# Fitting a nanobody to the RayT transposase

The target is RayT, a REP element-mobilizing transposase from Sporomusaceae, or possibly one domain of it.

Target sequence: MARQARQKSSSGIYHILLRGINRQIIFEDDEDKEKFLECVSFYKAGCHYEVYGYCLMDNHIHLVIKENGTDIGAIMKRIGVRYVAWYNRKYYRCGHLFQDRFQSEPVETDSYLLTVLRYIHQNPVRAGLIQSLSEGWSSSYSAYFEANSLVDSSYILKMFSSDDEDARRQFNRFMQVADDAVPNLVYKEPVLLRDEEARVLIQQLTNIRTPLELQTMKKPDRDEVLRKIKQIEGLSTRQIARLTGISQSVIARA

Starting nanobody: QVQLVESGGGLVQAGGSLRLSCAASGRTFDTLAMAWFRQAPGKEREFVAAVLAETVTEYADSVKGRFTISRDNAKNTVFLQMNSLKPEDTAVYYCAANYPVRDLPRLEEYDYWGQGTQVTVSS

Here is the predicted structure of the unmutated complex.
């Protein structure tokens, strides 16, 4: 299948969604999130991009980046390679962590830029991870109210007012508006399954009654069955491995 | 929940100026997207200008350079300064608003509307 070309942004601003293969966890702890932000910061000087926002969820990332000279594909590849190398070393893994192709949309108006920032800052509240925007550090929200070398907050704040204190007040009020409008690029949260529910669905889809049946299949047949199991929404590769007795690496490669 | 009241319409000769006002009521006026639309007799309502934040504004091509939208958050009021008026600007001008607006010129994005004020430009 031919790949679709990335839609180019005339403003140079992109909203980016980067996610783990099979919706797997990409941040196990706060150190992992801190490292990802370090990777984004590491390449800023050389690639000259600006960062307007981020949200780090356990299995996906939202970024809002303005490219300047270095194209967004190259930027994301550099950041991803650095983070994955570190993550694999920390967790004794090899292979890919992220889906090969990140999703992106151009952000061509200031009004849409503000809408995307509100959406990504509110995402942890919608997910029930924090009760208010000020509670979390995993998003760029707090960077708008303190000195921050990663987030280029003045670009956004000047939209609201030339006076810094007034700009932050207006920004905060804007970020707090309950927004039932959804931007074009969203992450759909998986519905997580209990092991009992997952076993029933696996059996119904594949007619496999025991883990041994799957484990003893020849590779072509086993991998076809694993591909069907991987399509079940709400089922992680960790959970598949637990339920089938087949290693995560075999499942990921199927 | 948002009430909008327009004023400032009237009759003016071509080349003249008018300033329209729209007073809004609401808890978070400074986060409200505000727009002006207009409707000439027998025509569809069309976009004129919008403001979301101090530098976040849009204008219809037909009014760019002649009209200026601005807002005074202390007075909960949005203004439309109309200069170099033409007979083609004759219409009822409507103030519109909504909190979640992605596409400022899109009429369907606005839930709150004023009653309208007549602007008539004579040749």
């Amino acid at each position: 299948m031919a790949r679709q070309a990335r839609q180019k942004s005339s403003s140079g601003i992109y909203h980016i969604l980067l996610r783990g293969i099979n919706r797997q966890i990409i941040f196990e702890d706060d150190e992992d999130k801190e490292k990802f932000l370090e990777c984004v910061s590491f390449y800023k000087a050389g690639c000259h991009y600006e960062v307007y926002g981020y949200c780090l969820m356990d299995n996906h990332i939202h970024l809002v980046i303005k490219e300047n000279g270095t194209d967004i594909g190259a930027i994301m590849k550099r950041i991803g390679v650095r983070y994955v190398a570190w993550y694999n070393r920390k967790y004794y893994r090899c292979g890919h962590l992220f889906q090969d192709r990140f999703q992106s949309e151009p952000v061509e108006t200031d009004s849409y830029l503000l809408t995307v920032l509100r959406y990504i800052h509110q995402n942890p509240v919608r997910a029930g991870l924090i009760q208010s925007l000020s509670e979390g550090w995993s998003s760029s929200y707090s960077a708008y109210f303190e000195a921050n070398s990663l987030v280029d907050s003045s670009y956004i704040l000047k939209m609201f007012s030339s006076d810094d204190e007034d700009a932050r007040r207006q920004f905060n009020r804007f970020m707090q508006v309950a927004d039932d409008a959804v931007p074009n690029l969203v992450y759909k949260e998986p519905v997580l399954l209990r092991d009992e529910e997952a076993r029933v669905l696996i059996q119904q889809l594949t007619n496999i009654r025991t883990p041994l049946e799957l484990q003893t299949m020849k590779k072509p047949d086993r991998d076809e069955v694993l591909r069907k199991i991987k399509q079940i929404e709400g089922l992680s590769t960790r959970q598949i491995a637990r339920l089938t007795g087949i290693s995560q690496s075999v499942i990921a490669r199927a | 929940q948002v009430q909008l009241v327009e004023s400032g319409g009237g009759l003016v000769q071509a080349g003249g100026s008018l300033r329209l006002s729209c007073a809004a009521s609401g808890r978070t006026f400074d986060t409200l997207a505000m727009a002006w639309f207009r409707q000439a007799p027998g025509k569809e309502r069309e976009f004129v200008a919008a403001v979301l934040a101090e530098t976040v504004t849009e204008y219809a091509d037909s009014v760019k350079g002649r009209f200026t939208i601005s807002r005074d958050n202390a007075k909960n009021t949005v203004f439309l300064q109309m200069n170099s008026l033409k007979p083609e600007d004759t219409a009822v001008y409507y103030c519109a608003a909504n909190y979640p607006v992605r596409d400022l010129p899109r009429l369907e994005e606005y839930d709150y509307w004023g009653q309208g004020t007549q602007v008539t430009v004579s040749s």

The site combines helices, bearing target residues such as S111, M159, F160, R173 and F174, with a loop running through V177 to N184. Numbering is sequential along each chain and follows no antibody scheme. All structures and outcomes here are computed, and real binding may differ.

Each trial alters the baseline, the best design so far. Changes always refer to the binder.

## 1. V56→Y

Is there any predicted binding benefit from V56→Y? None: it is a large liability.

In CDR2, the binder's V56 nestles against the target's D110, S111 and M159. With tyrosine there, no reliable binding arrangement emerges. A spot that suits a small, branched side chain probably cannot hold an aromatic ring. Valine stays.

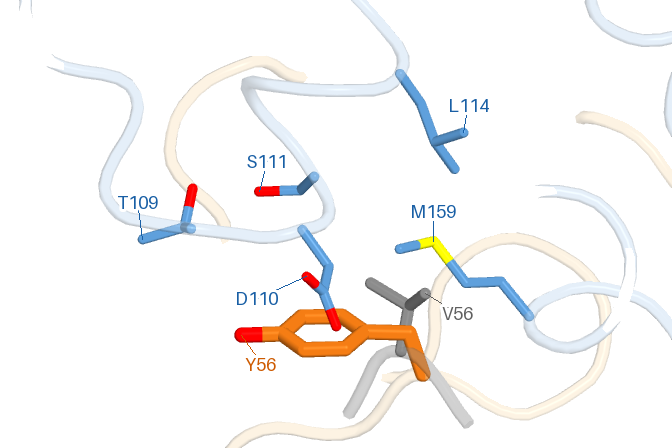
V56→Y laid onto the earlier pose near target D110, S111 and M159, with the old side chain gray, the new one orange and target residues blue. Dashes in these pictures mark polar contacts in a single prediction; the text follows the consensus of the predictions, so the two can differ.

## 2. Y99→S

What does Y99→S do to the computed strength of the complex? It strengthens it.

The CDR3 tyrosine only grazes the target's R118 and V177, and serine keeps just the faint touch on V177. The binder's R102 also loses its backbone hydrogen bond to target S111. These contacts do not explain the gain, though the ring may have been bulk with little use. S99 enters the baseline.

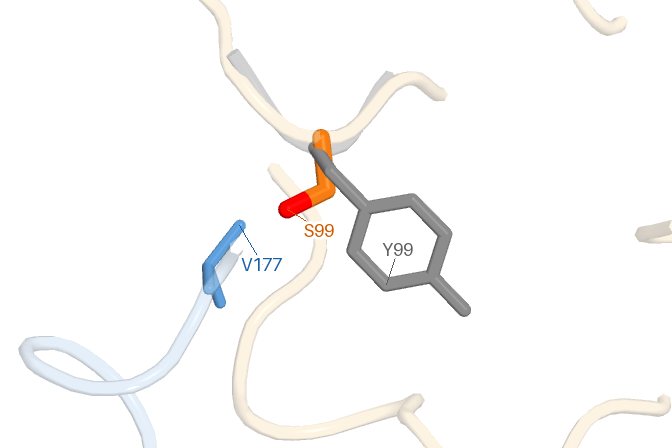
Y99→S beside the target's V177.

## 3. L104→I

Is L104→I a favourable change for binding the target? No, it is predicted to be unfavourable.

Both side chains rest against the target's S111 from CDR3, so the contacts show no cause. Isoleucine branches closer to the backbone, which might suit the loop less well. Leucine is kept.

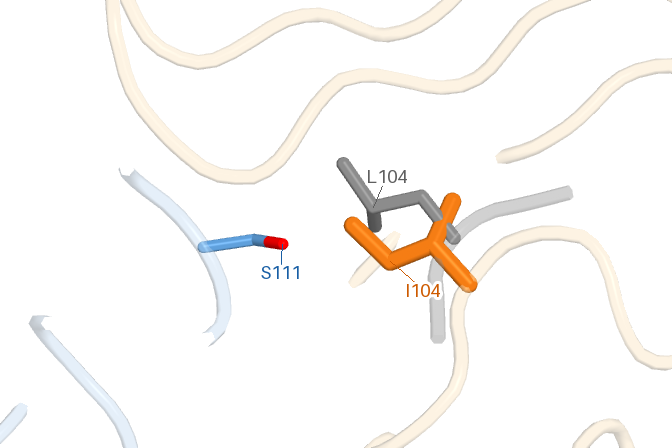
L104→I next to the target's S111.

## 4. D30→E and L52→A

If we introduce D30→E and L52→A together, does predicted binding go down? Yes, it drops steeply.

In the baseline, D30 of CDR1 forms a salt bridge with the target's R173, while L52 of CDR2 lies against target S111 and F174. The variant cannot be placed with confidence. Glutamate extends the charge's reach and alanine removes hydrophobic surface, so either could be responsible. Neither is retained.

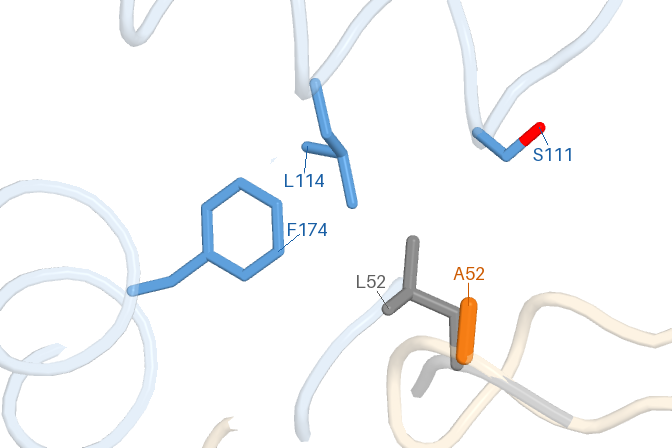
L52→A laid onto the earlier pose, with target S111, L114 and F174.

## 5. P100→A

Consider the P100→A variant: does modelled binding drop? No, it climbs.

Proline in CDR3 leans on the target's D179, whereas alanine meets A181. The backbone of binder S99 gains a hydrogen bond to target R118, and that of R102 recovers its bond to target S111. Removing proline's rigid ring plausibly lets the loop settle into these bonds. A100 is carried forward.

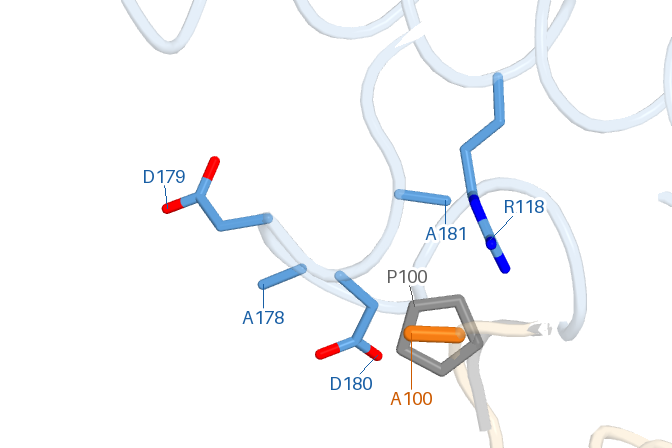
P100→A with the target's R118 and A178 through A181.

## 6. E58→F

Does E58→F bring any predicted benefit? No, it does a great deal of harm.

This CDR2 glutamate only brushes the target's T109 and S111. With phenylalanine, the nanobody docks differently and the ring finds no consistent partner. Such light contacts hardly account for the loss, although a large hydrophobic group may be ill suited to this polar edge. E58 remains.

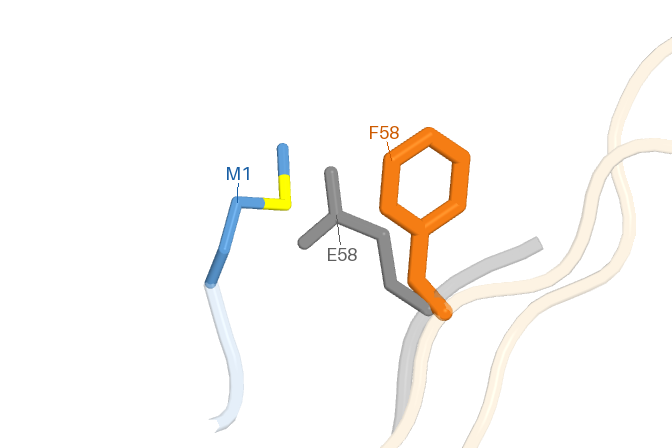
E58→F with the old binder laid onto the new pose, showing the target's M1.

## 7. T55→I

How does T55→I affect the strength of the modelled complex? It weakens it severely.

T55 in CDR2 presses against the target's M159, and their backbones share a hydrogen bond. Isoleucine preserves the side-chain contact but loses the bond. Threonine's compact shape and hydroxyl may help position this stretch of the loop. The baseline is unchanged.

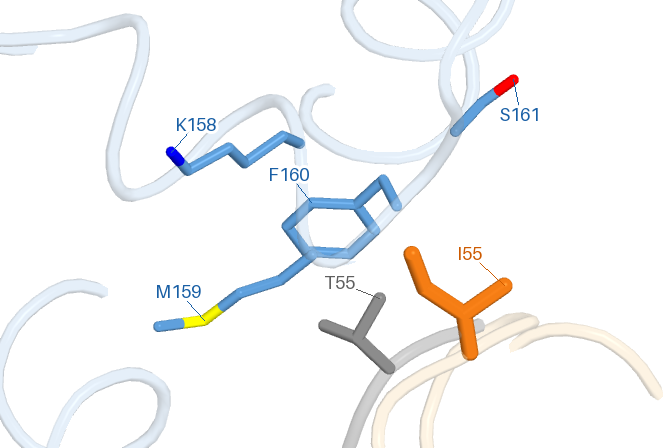
T55→I alongside target K158, M159, F160 and S161.

## 8. V101→Q

Would you call V101→Q favourable for binding? The prediction says it is unfavourable.

Valine in CDR3 makes only glancing contact with the target's T115. The glutamine variant forms a backbone hydrogen bond to that residue and still fares worse, so the contacts leave the result unexplained. An added bond need not mean a better design. Valine stays.

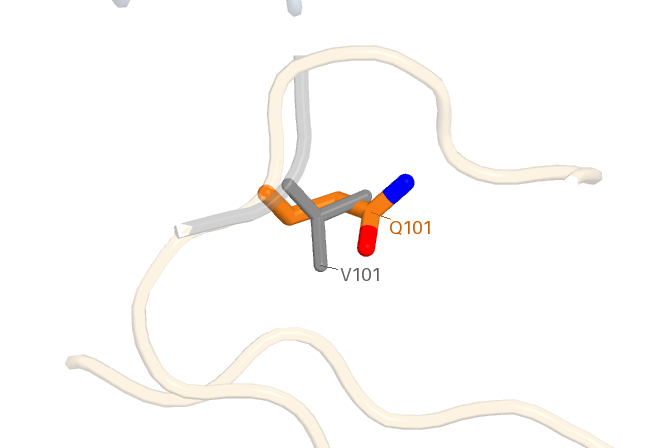
V101→Q, with no target residue close enough to be drawn.

## 9. D30→S

So if we introduce D30→S, is binding expected to go down? Yes, it drops.

Aspartate lies against the target's R173 and pairs with its positive charge. Neutral serine forms no salt bridge and scarcely reaches the arginine. In this baseline, the charge pair seems to help hold CDR1 to the helix. D30 is kept.

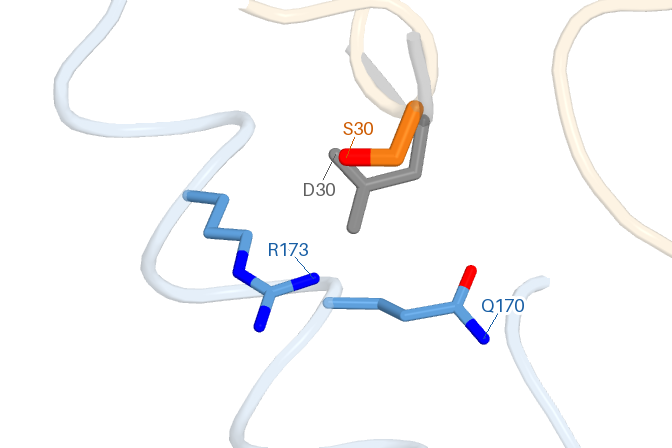
D30→S near the target's Q170 and R173.

## 10. R102→T

Take the R102→T variant: does predicted binding fall? Yes, it falls.

From CDR3, arginine lies along the target's Y112 and T115 and hydrogen bonds to N184 and the backbone of V182, while its own backbone bonds to target S111. Threonine keeps the contact with Y112 and T115 but none of these bonds. It is probably too short to span helix and loop. Arginine remains.

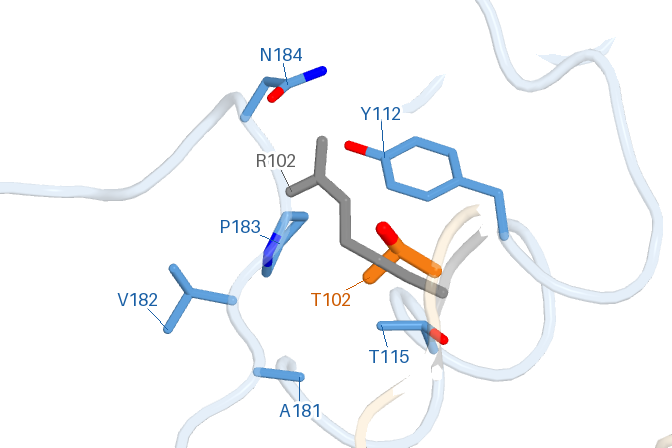
R102→T among target Y112, T115 and A181 through N184.

## 11. T55→L

Is anything gained in predicted binding from T55→L? No, it is a liability.

Like threonine, leucine touches the target's M159 and maintains the backbone hydrogen bond to it. That may be why it costs less than isoleucine did, but the contacts do not show why it trails threonine. Extra hydrophobic bulk appears unhelpful here, and T55 stays.

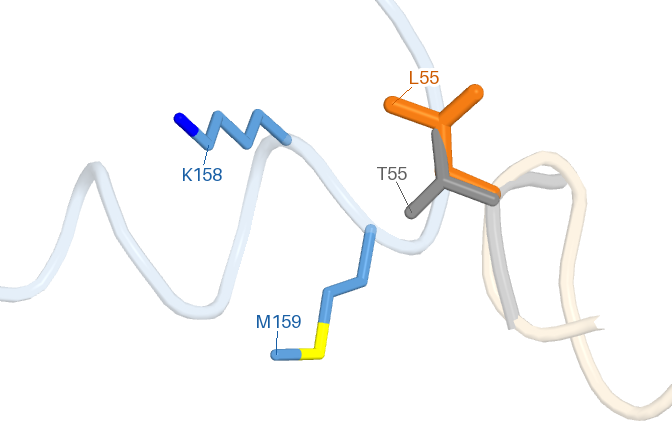
T55→L beside the target's K158 and M159.

## 12. V56→I

What does V56→I do to the predicted strength of the complex? It weakens it greatly.

Isoleucine still meets the target's D110 and M159, but trades S111 for L114. Elsewhere, binder T31 gains contact with target F174, S99 a hydrogen bond to target D179, and V101 a backbone bond to target S111. Meanwhile, binder R102 loses its bond to S111 and its contact with T115.

One extra carbon seems enough to shift how the whole nanobody sits, which agrees with the tight space suggested by tyrosine. Valine is retained.

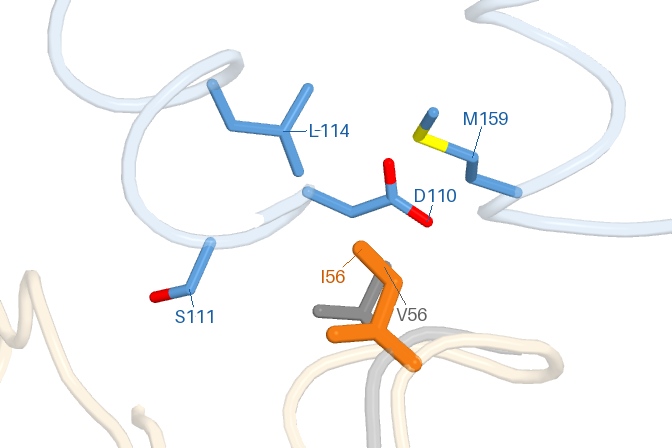
V56→I amid target D110, S111, L114 and M159.

## 13. T31→Y and S99→T

Are T31→Y and S99→T, taken together, favourable for binding? Yes, the pair is predicted to be favourable.

In CDR1, T31 touches the target's R173 and V177. Tyrosine instead lies against F160, R173 and F174, a good chemical setting for an aromatic ring. In CDR3, T99 keeps serine's backbone bond to target R118 and adds contact with V177 and a hydrogen bond to the backbone of D179.

Binder L52 now reaches target L114, and framework residue N73 meets target Q170 and hydrogen bonds to D166. Binder D30 loses its hold on R173, salt bridge included, so that pairing seems dispensable in this setting. Neither change can be credited alone, and both enter the baseline.

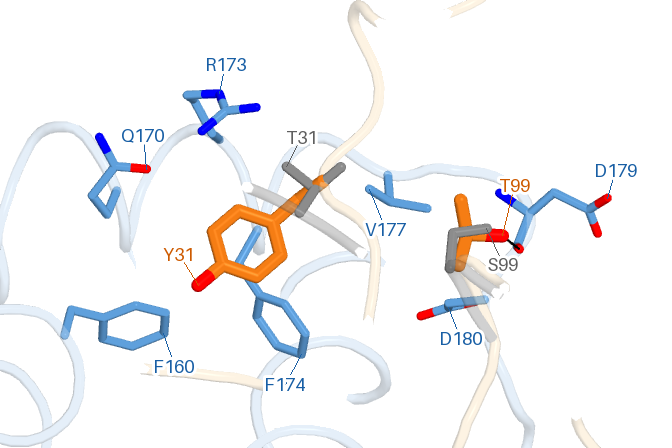
T31→Y and S99→T with target F160, R173, F174, V177 and D179.

## 14. V101→I and R102→S

If we combine V101→I and R102→S, does computed binding go down? Yes, by a wide margin.

V101 skims the target's T115 and A181, and isoleucine skims only T115. Serine at 102 retains arginine's contacts with target S111, Y112 and T115, but gives up A181 and the hydrogen bonds to V182 and N184. New contacts, from binder Y31 to target Q170 and binder A53 to target M159, do not compensate.

The lost reach into the target's loop echoes R102→T, though isoleucine may share the blame. Both changes are dropped.

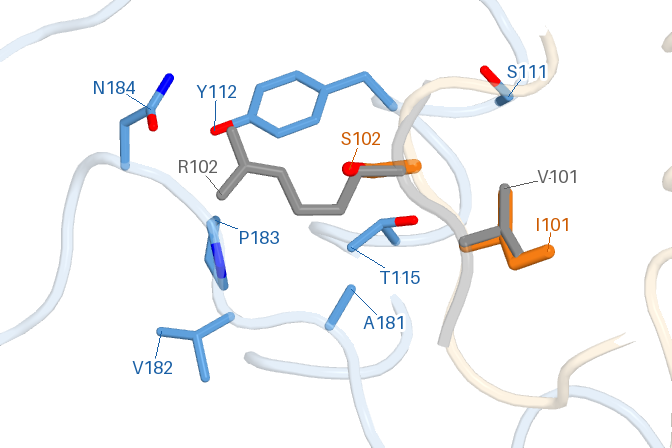
V101→I and R102→S with target S111, Y112, T115 and A181 through N184.

## 15. T55→S and A100→L

Judge the variant with T55→S and A100→L: does predicted binding drop? Yes, it drops sharply.

Serine keeps the backbone bond to the target's M159 but, lacking threonine's methyl group, loses the close side-chain contact. Leucine adds target D179 to alanine's partners, D180 and A181. Further away, binder L52 parts from target L114, E54 from target F160, and N73 loses its bond to target D166.

Serine may be too small, leucine too bulky against an acidic loop, or both. The baseline stands.

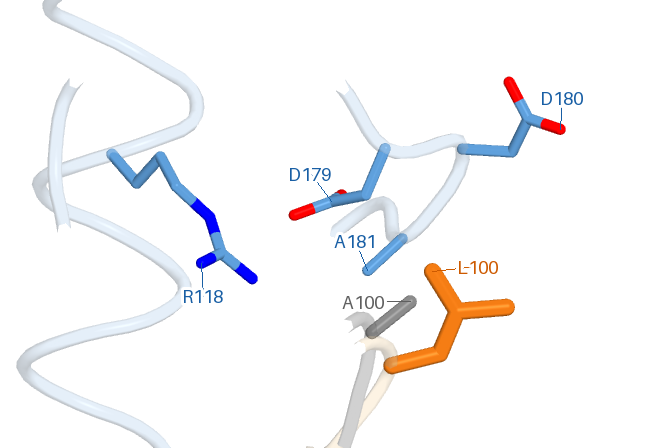
A100→L near target R118, D179, D180 and A181.

## 16. Y31→R and L52→F

Is there any expected benefit from Y31→R with L52→F? None: the pair is a major liability.

Y31 lies against the target's F160, R173 and F174, and L52 against its S111, L114 and F174. The variant yields no dependable placement. Arginine would bring positive charge near target R173, and phenylalanine might crowd the leucine's space, but their effects cannot be separated. Neither is kept.

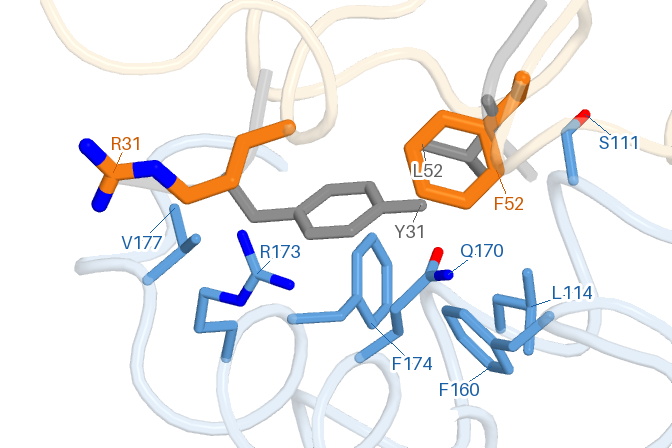
Y31→R and L52→F with target S111, L114, F160, R173 and F174.

## 17. V56→M

What does V56→M do to the complex's modelled strength? It weakens it drastically.

Valine sits against the target's D110, S111 and M159, whereas the methionine variant has no trustworthy docked position. Flexibility apparently cannot make up for the extra length. As with tyrosine and isoleucine, the likely problem is size, and valine stays.

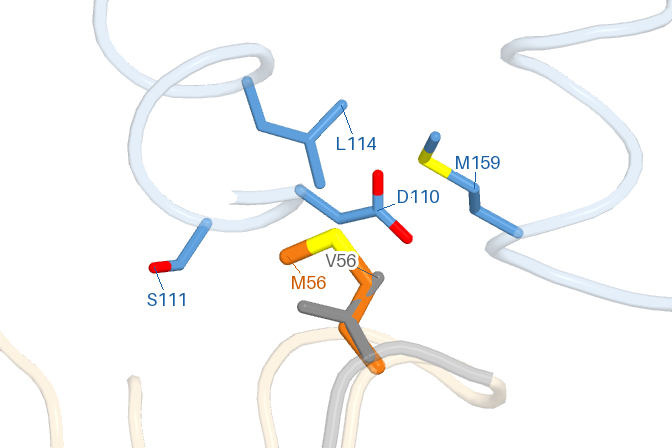
V56→M laid onto the earlier pose, with target D110, S111, L114 and M159.

## What the predictions favor

The best design comes from trial 13 and differs from the start by T31→Y, Y99→T and P100→A. It is predicted to bind far better, with a confidently modelled interface.

Final nanobody: QVQLVESGGGLVQAGGSLRLSCAASGRTFDYLAMAWFRQAPGKEREFVAAVLAETVTEYADSVKGRFTISRDNAKNTVFLQMNSLKPEDTAVYYCAANTAVRDLPRLEEYDYWGQGTQVTVSS

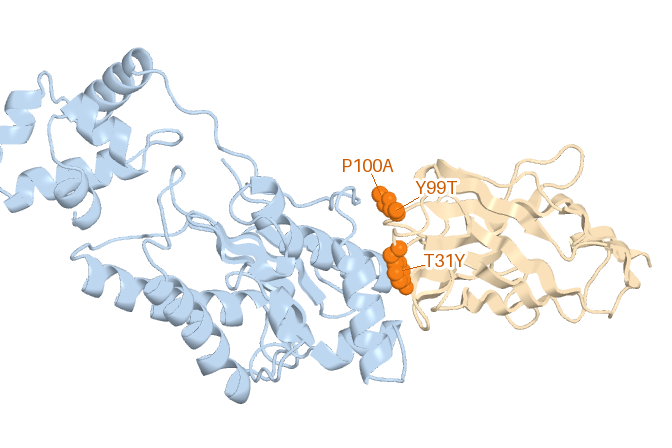
The whole final complex, with the target pale blue, the binder pale orange and side chains that differ from the start as orange spheres.

Around the target's M159, the predictions favor a closely fitted CDR2. The backbones of binder E54 and T55 bond to M159, with compact threonine preferred at 55 and valine at 56. Binder A53 touches target F160, and L52 covers S111, L114 and F174, although its replacements were tested only in pairs.

Against the target's F160, R173 and F174, the favored design places aromatic Y31, supported by framework N73 at target D166 and Q170. The evidence for Y31 is shared with T99.

In CDR3, the predictions favor a small hydroxyl-bearing residue at 99 and alanine at 100, which lie along the target's loop from V177 to A181. Position 102 calls for arginine's long, hydrogen-bonding reach from the target's helix to V182 and N184. Valine is preferred at 101 and leucine at 104.

The predictions argue against enlarging binder positions 55 or 56, placing phenylalanine at 58, shortening R102, or removing D30's charge while it pairs with target R173. Even a conservative change can be costly in these models, so judge each new contact by what happens to the rest of the interface.